Editing a minibinder against a TraK domain-containing protein

The target is a TraK domain-containing protein from Enterobacteriaceae.

Target sequence, possibly one domain of the protein: RHWETAQAYEKLLIALNRAVLTDTIPDGYGEGKPLADGINVPGGFSATPQKAWSGDKLRVDSYELRNANTWGVALREQDFWKPGVRAVMFDSNAQTLMGGGRLTVTVIRENGEGTDGQR

Starting minibinder sequence: MRVVLHVRMMIEPEGVWFKIELVIYDNGEQEIRVEPMESPSRPDLEEIARRLRELTREEFAELAEELARR

The two are predicted to dock like this:
């Protein structure tokens, strides 16, 4: 809990993304089950839940993103956004996910129990 | 130089979405690009972008060094 509150909000978001890349659960965070509908999934992609970490203010959910088409589909962070999402991260700088391609998409969102009560 | 990590992040620090692109090379160097995703008329966008770049460099510095040793 101290870790989550000990730093500025923008640094917290960057630090959470870094922690996901190194698979290192931050102090005060606990493992949980990924939200099945925690991201918007644009057409052409499928998303398989991989992991979730939950703190007091924020939670992190990672998904394996797959392009099941034979053609490329654009990778735009804003297309995965939905209300409550505060960050979206890809573990690639590719602008297009090629047919049959996969990558990890991670979202940081407000912890749903403490948010606006929206479903 | 070879790329050992590259990442794209979209974050909203003060009601404005920024894209952060990070590349780490096998010599431990980092390339970081930060741009607003929209063009709002705010005078502090460049300052926010610089701050995000500095925070990203600091946060990934240990990882960059660790990856360079491999």
């Amino acid at each position: 809990r101290h870790w989550e509150t000990a730093q500025a909000y923008e640094k917290l978001l960057i630090a959470l993304n870094r922690a996901v890349l190194t698979d290192t659960i931050p102090d005060g965070y606990g493992e949980g089950k990924p939200l099945a509908d925690g991201i918007n999934v644009p057409g052409g992609f499928s998303a398989t839940p991989q992991k979730a970490w939950s703190g007091d203010k924020l939670r992190v959910d990672s998904y394996e993103l797959r392009n099941a088409n034979t053609w490329g589909v654009a990778l735009r962070e804003q297309d995965f956004w939905k209300p409550g999402v505060r960050a979206v991260m890809f573990d690639s700088n590719a602008q297009t996910l090629m047919g049959g391609g996969r990558l990890t998409v991670t979202v940081i969102r407000e912890n749903g129990e403490g948010t606006d009560g929206q479903r | 130089m070879r790329v050992v990590l590259h990442v794209r992040m979209m974050i909203e620090p003060e009601g404005v979405w920024f894209k952060i692109e990070l590349v780490i090379y096998d010599n431990g160097e980092q390339e970081i690009r930060v741009e607003p995703m929209e063009s709002p008329s705010r005078p502090d966008l460049e300052e926010i972008a610089r701050r995000l770049r500095e925070l990203t460099r600091e946060e990934f510095a240990e990882l960059a060094e660790e990856l360079a040793r491999r």

Every structure and binding outcome here is a computed prediction, with no laboratory affinity measurement behind it.

The first variant carries Met10Leu, and predicted binding is unchanged. Met10 lies in the binder's first strand, forming a backbone hydrogen bond with target Val88 and resting against target Glu77, Gln78 and Val88. Leucine gives up the packing against Val88 but keeps the rest, which seems to be enough. The starting design remains the current lead.

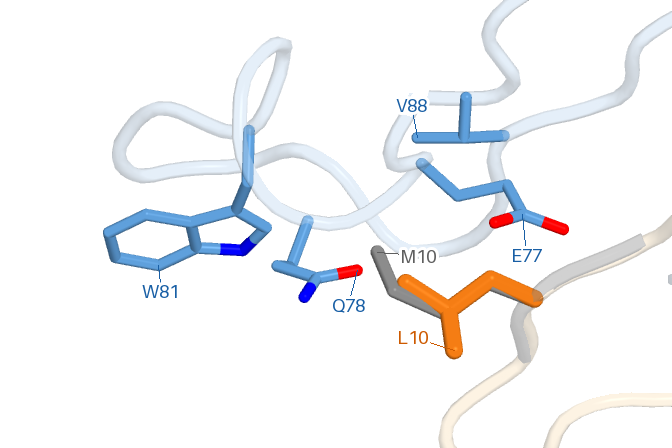
Met10Leu, with the old side chain in gray, the new one in orange, and target Glu77, Gln78, Trp81 and Val88 in blue. These views use one predicted model apiece and draw its polar contacts as dashes; the text goes by what most predictions agree on, which may be fewer bonds.

Val7Pro, in the same strand, underperforms in silico. Valine sits against target Leu21, whereas proline only grazes target Asn93. The binder shifts, picking up contacts elsewhere but losing the backbone hydrogen bonds from its His6 and Arg8 to target Ser92 and Phe90. Proline's ring restricts the backbone and leaves it no amide hydrogen, so it probably disturbs the pairing between binder and target strands.

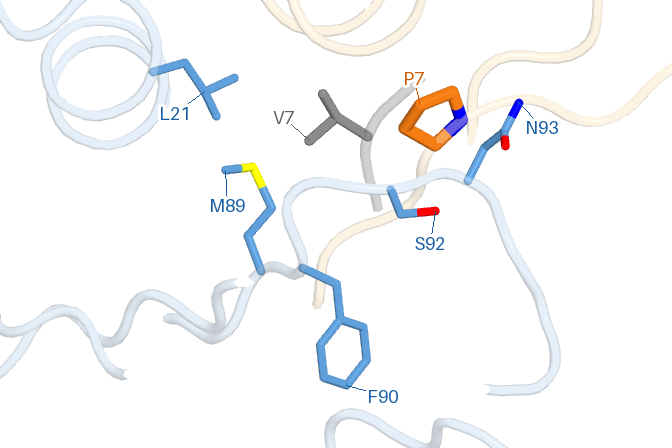
Val7Pro, shown with target Leu21, Met89, Phe90, Ser92 and Asn93.

Met10Ile is predicted to be tolerated. Isoleucine keeps the backbone bond to target Val88 and the packing against Glu77 and Val88, but no longer reaches Gln78. Taken with the leucine result, this suggests that the exact shape of the hydrophobic side chain matters little here.

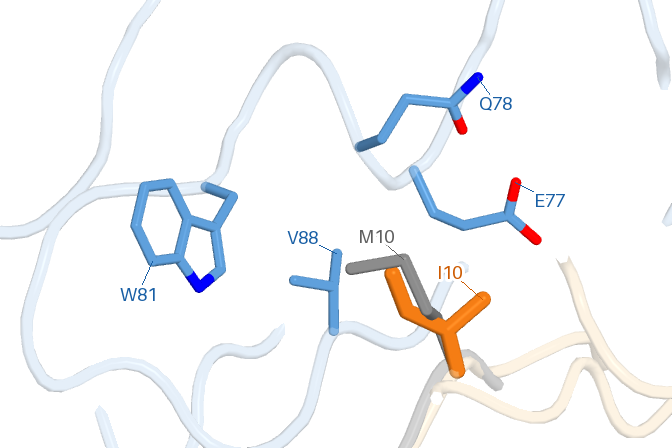
Met10Ile beside target Glu77, Gln78, Trp81 and Val88.

With Val7Leu, predicted affinity holds steady. The longer side chain retains valine's contact with target Leu21 and also reaches Met89 and Asp91. Leucine preserves an ordinary backbone and hydrophobic character, but the extra contact brings no clear gain, so valine stays.

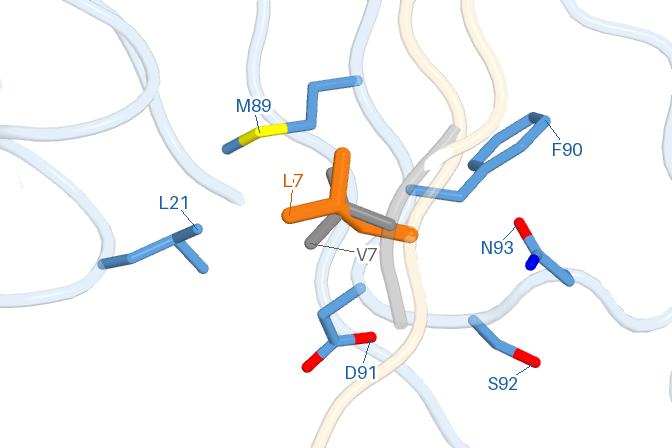
Val7Leu among target Leu21, Met89, Phe90, Asp91, Ser92 and Asn93.

Glu59Gln, in the binder's helix, leaves predicted binding unchanged. Glutamate forms a salt bridge with target Lys11 and lies against Ile14, Ala15 and Arg18. Neutral glutamine loses the bridge, yet nestles against target Lys11, Ile14 and Ala15 and makes a backbone hydrogen bond with Arg18. Binder Glu21 also gains a hydrogen bond to target Asn93. The charge appears dispensable when a similarly shaped polar residue fills the space.

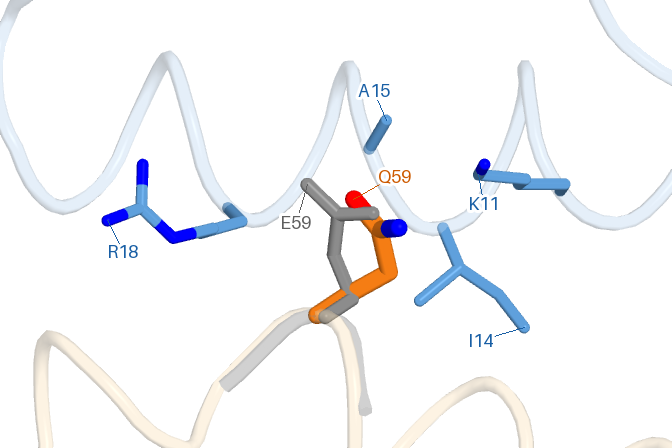
Glu59Gln with target Lys11, Ile14, Ala15 and Arg18.

Predicted affinity decreases with His6Ser. In the first strand, histidine makes a backbone hydrogen bond with target Ser92, and both leans on and hydrogen bonds to Asn93. Serine bonds to Asn93, but the Ser92 link goes. Despite some new contacts elsewhere, binder Val7 also leaves target Leu21, and binder Arg8 loses its backbone bond and packing with target Phe90. Serine may favor a local arrangement that loosens the strand pairing.

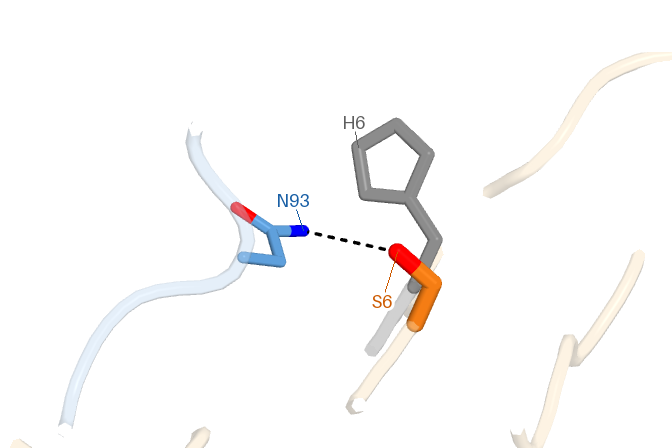
His6Ser near target Asn93, with the old binder laid onto the new pose.

Pro13Val improves predicted binding. Proline, toward the far end of the first strand, only brushes target Tyr9 and Glu10, and valine makes just a faint contact with Glu10, so the contacts do not explain the gain. One possibility is that valine, which favors strands, better supports the shape of this segment. This variant becomes the current lead, and Val13 is carried forward.

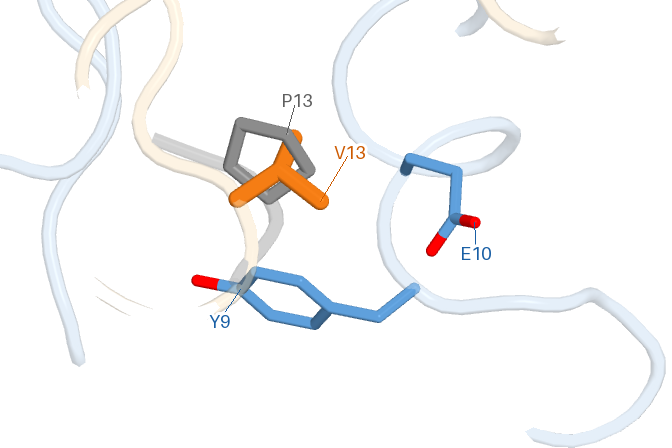
Pro13Val next to target Tyr9 and Glu10.

Leu63Met performs about as well in silico as the current lead. Leucine, on the binder's helix, rests against target Thr22. Flexible methionine keeps that contact and extends to target Leu21. Both side chains offer a nonpolar surface, and the added reach earns methionine no place in the design.

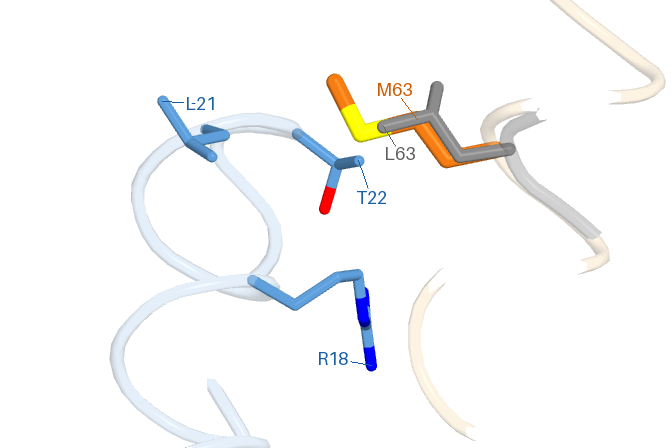
Leu63Met with target Arg18, Leu21 and Thr22.

For Phe60His, predicted affinity is essentially the same. Phenylalanine reaches from the binder's helix to target Ile14, Arg18 and Leu21. The smaller, more polar histidine ring keeps only Arg18, while binder Leu55 gains contact with target Ile14. That neighbor may partly compensate, which could explain why the lost hydrophobic contact costs so little.

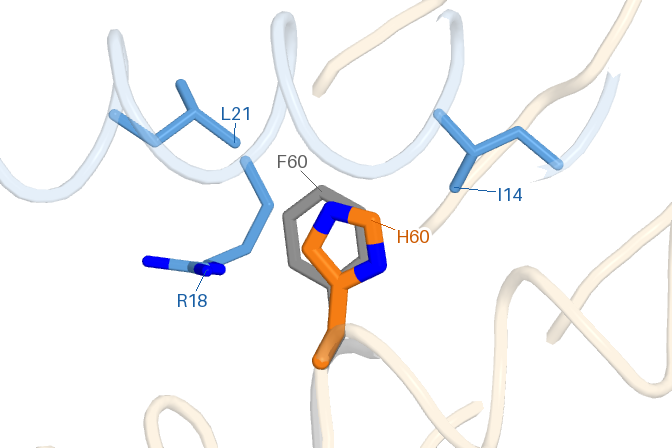
Phe60His facing target Ile14, Arg18 and Leu21.

Arg8Tyr is predicted to be tolerated. From the first strand, arginine forms a salt bridge with target Glu77 and hydrogen bonds to the backbone of Leu75, Asn93 and Ala94. Tyrosine gives these up, keeping the backbone bond with target Phe90 and contact with Asn93. Binder Met10 meanwhile trades target Gln78 for Phe90. The result suggests that strand pairing counts for more here than arginine's elaborate polar network.

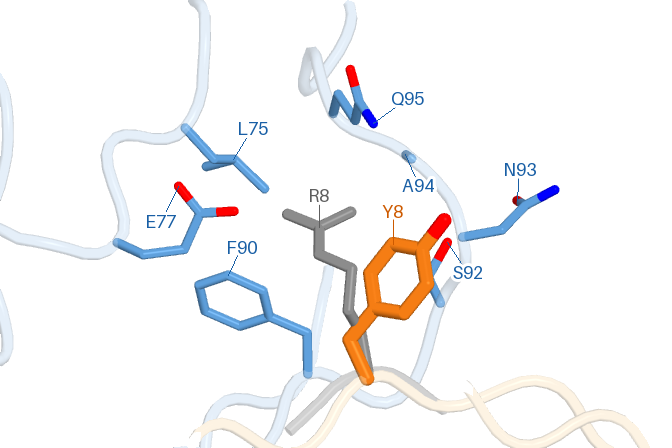
Arg8Tyr amid target Leu75, Glu77, Phe90, Ser92, Asn93, Ala94 and Gln95.

Glu12Leu also leaves predicted binding unchanged. This first-strand glutamate engages target Arg86 through both a backbone hydrogen bond and a salt bridge. Leucine keeps the backbone bond, lies along Arg86 and adds a backbone hydrogen bond with target Tyr9. Arginine has a nonpolar stem as well as a charged tip, so packing may substitute for charge pairing. The current lead keeps Glu12.

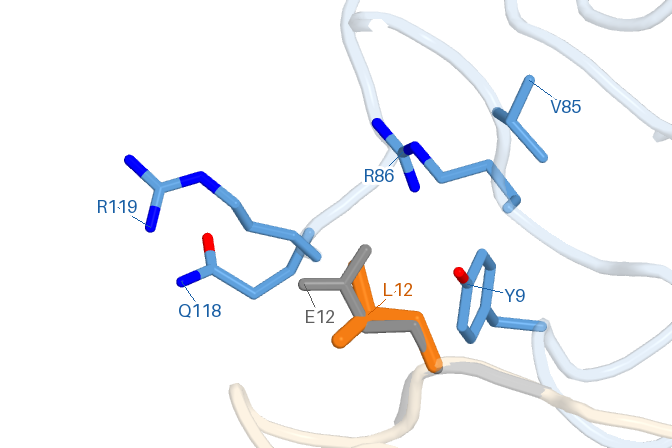
Glu12Leu with target Tyr9, Val85, Arg86, Gln118 and Arg119.

His6Ala outperforms the current lead in silico. Alanine keeps the backbone bond with target Ser92 and the packing against Asn93, just as histidine has them in that design, while binder Arg8 loses its hydrogen bond to the backbone of target Asn93. These contacts offer no clear reason for the gain. Small size alone cannot be the answer, since serine fared worse, although before Val13 was present. A small nonpolar group may fit without drawing the strand into competing hydrogen bonds. The new current lead carries Ala6 and Val13.

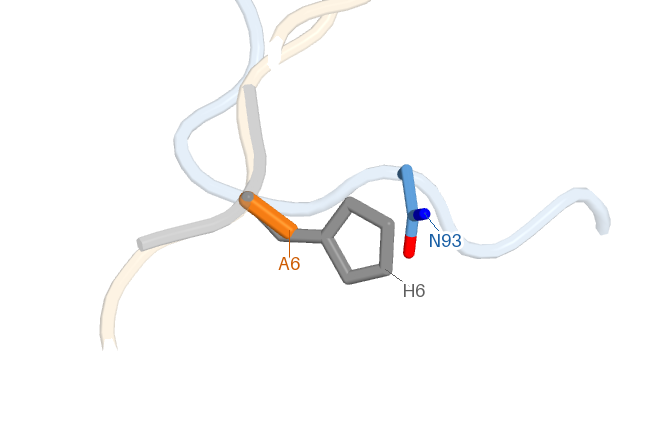
His6Ala beside target Asn93.

Val4Lys makes no appreciable difference to predicted affinity. The position is early in the binder's first strand, and neither valine nor lysine holds a lasting contact with the target. The added positive charge apparently has no partner there to attract or repel.

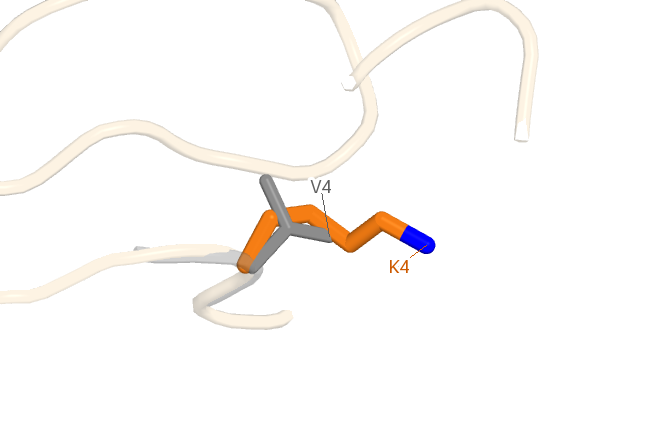
Val4Lys, with no target residue close enough to be drawn.

Val7Pro, now made in the design with Ala6 and Val13, sharply reduces predicted binding. Valine's contacts with target Leu21 and Met89 give way to a glancing touch on Asn93. Binder Ala6 loses its backbone bond with target Ser92, and binder Glu59 loses a salt bridge it has with target Arg18 in the current lead. The Ser92 bond disappears in both proline variants, supporting the idea that this stretch needs a regular strand backbone.

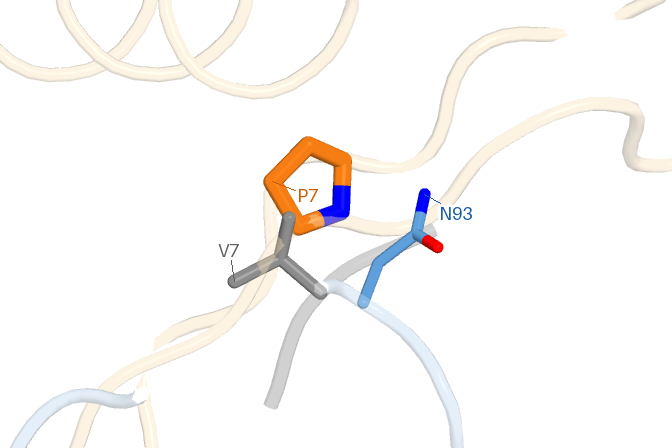
Val7Pro near target Asn93, with the old binder laid onto the new pose.

Leu63Phe is predicted to be neutral. The aromatic ring rests against target Thr22, as leucine does. This helix position seems to have room for a larger hydrophobic group without rewarding it, and leucine stays.

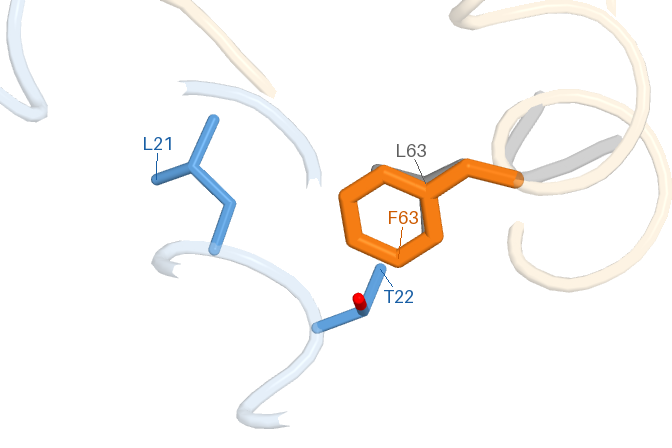
Leu63Phe with target Leu21 and Thr22.

With Leu63Asn, predicted affinity is lower. Asparagine abandons leucine's contact with target Thr22 and instead touches and hydrogen bonds to Arg18, which also gains a backbone hydrogen bond with binder Glu59. Leucine, methionine and phenylalanine all cover Thr22 and fare alike, so the new polar bonds probably fail to repay the loss of nonpolar packing. Asparagine's weak preference for helices may add to the cost.

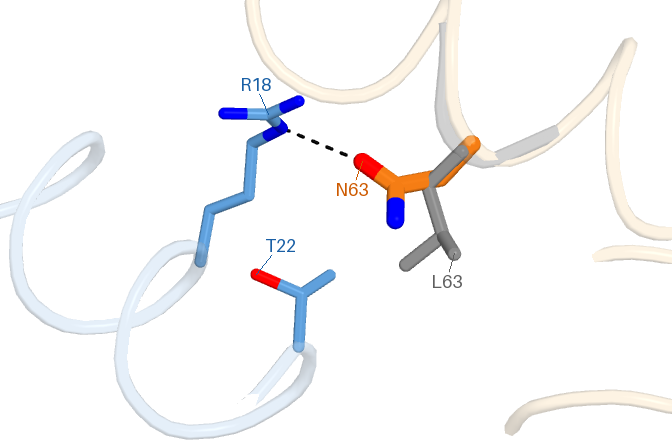
Leu63Asn with target Arg18 and Thr22.

The best design overall combines Pro13Val and His6Ala. Its predicted binding is greatly improved over the start, and its interface is modelled with confidence.

Final sequence: MRVVLAVRMMIEVEGVWFKIELVIYDNGEQEIRVEPMESPSRPDLEEIARRLRELTREEFAELAEELARR

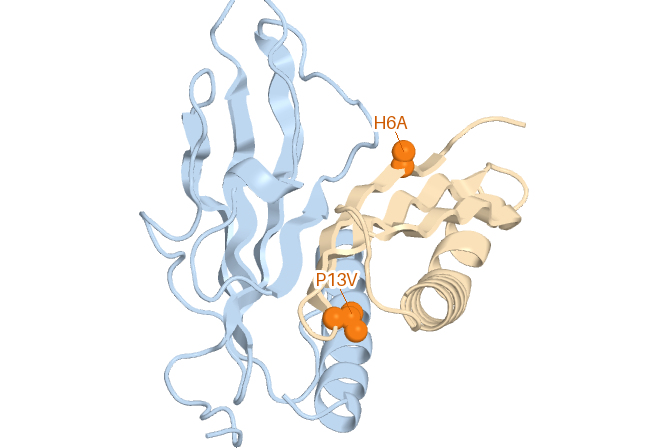
The whole final complex, with the target in pale blue, the binder in pale orange, and the side chains changed by His6Ala and Pro13Val as orange spheres.

Against this target, the predictions favor above all a well-paired binder strand. Binder positions 6, 8, 10 and 12 make backbone hydrogen bonds with target Ser92, Phe90, Val88 and Arg86, respectively. Alanine is the preferred residue of those tried at 6, and valine is preferred to proline at 13. Position 7 suits valine or leucine against target Leu21 and Met89, and position 10 accepts methionine, leucine or isoleucine. Binder Met9, Ile11 and Trp17 add nonpolar contact, though no variant tests them.

The binder's helix covers a target helix, with binder Leu52, Leu55, Glu59, Phe60 and Leu63 spread along the stretch from target Glu10 to Thr22. Here the predictions favor a sizeable hydrophobic side chain at 63 and allow either phenylalanine or histidine at 60. The salt bridges from binder positions 8, 12 and 59 can each be given up singly, for tyrosine, leucine and glutamine, respectively, with little predicted effect. The choices to avoid are proline at 7 and serine at 6, which both disrupt the modelled strand pairing, and asparagine at 63, which loses the contact with target Thr22.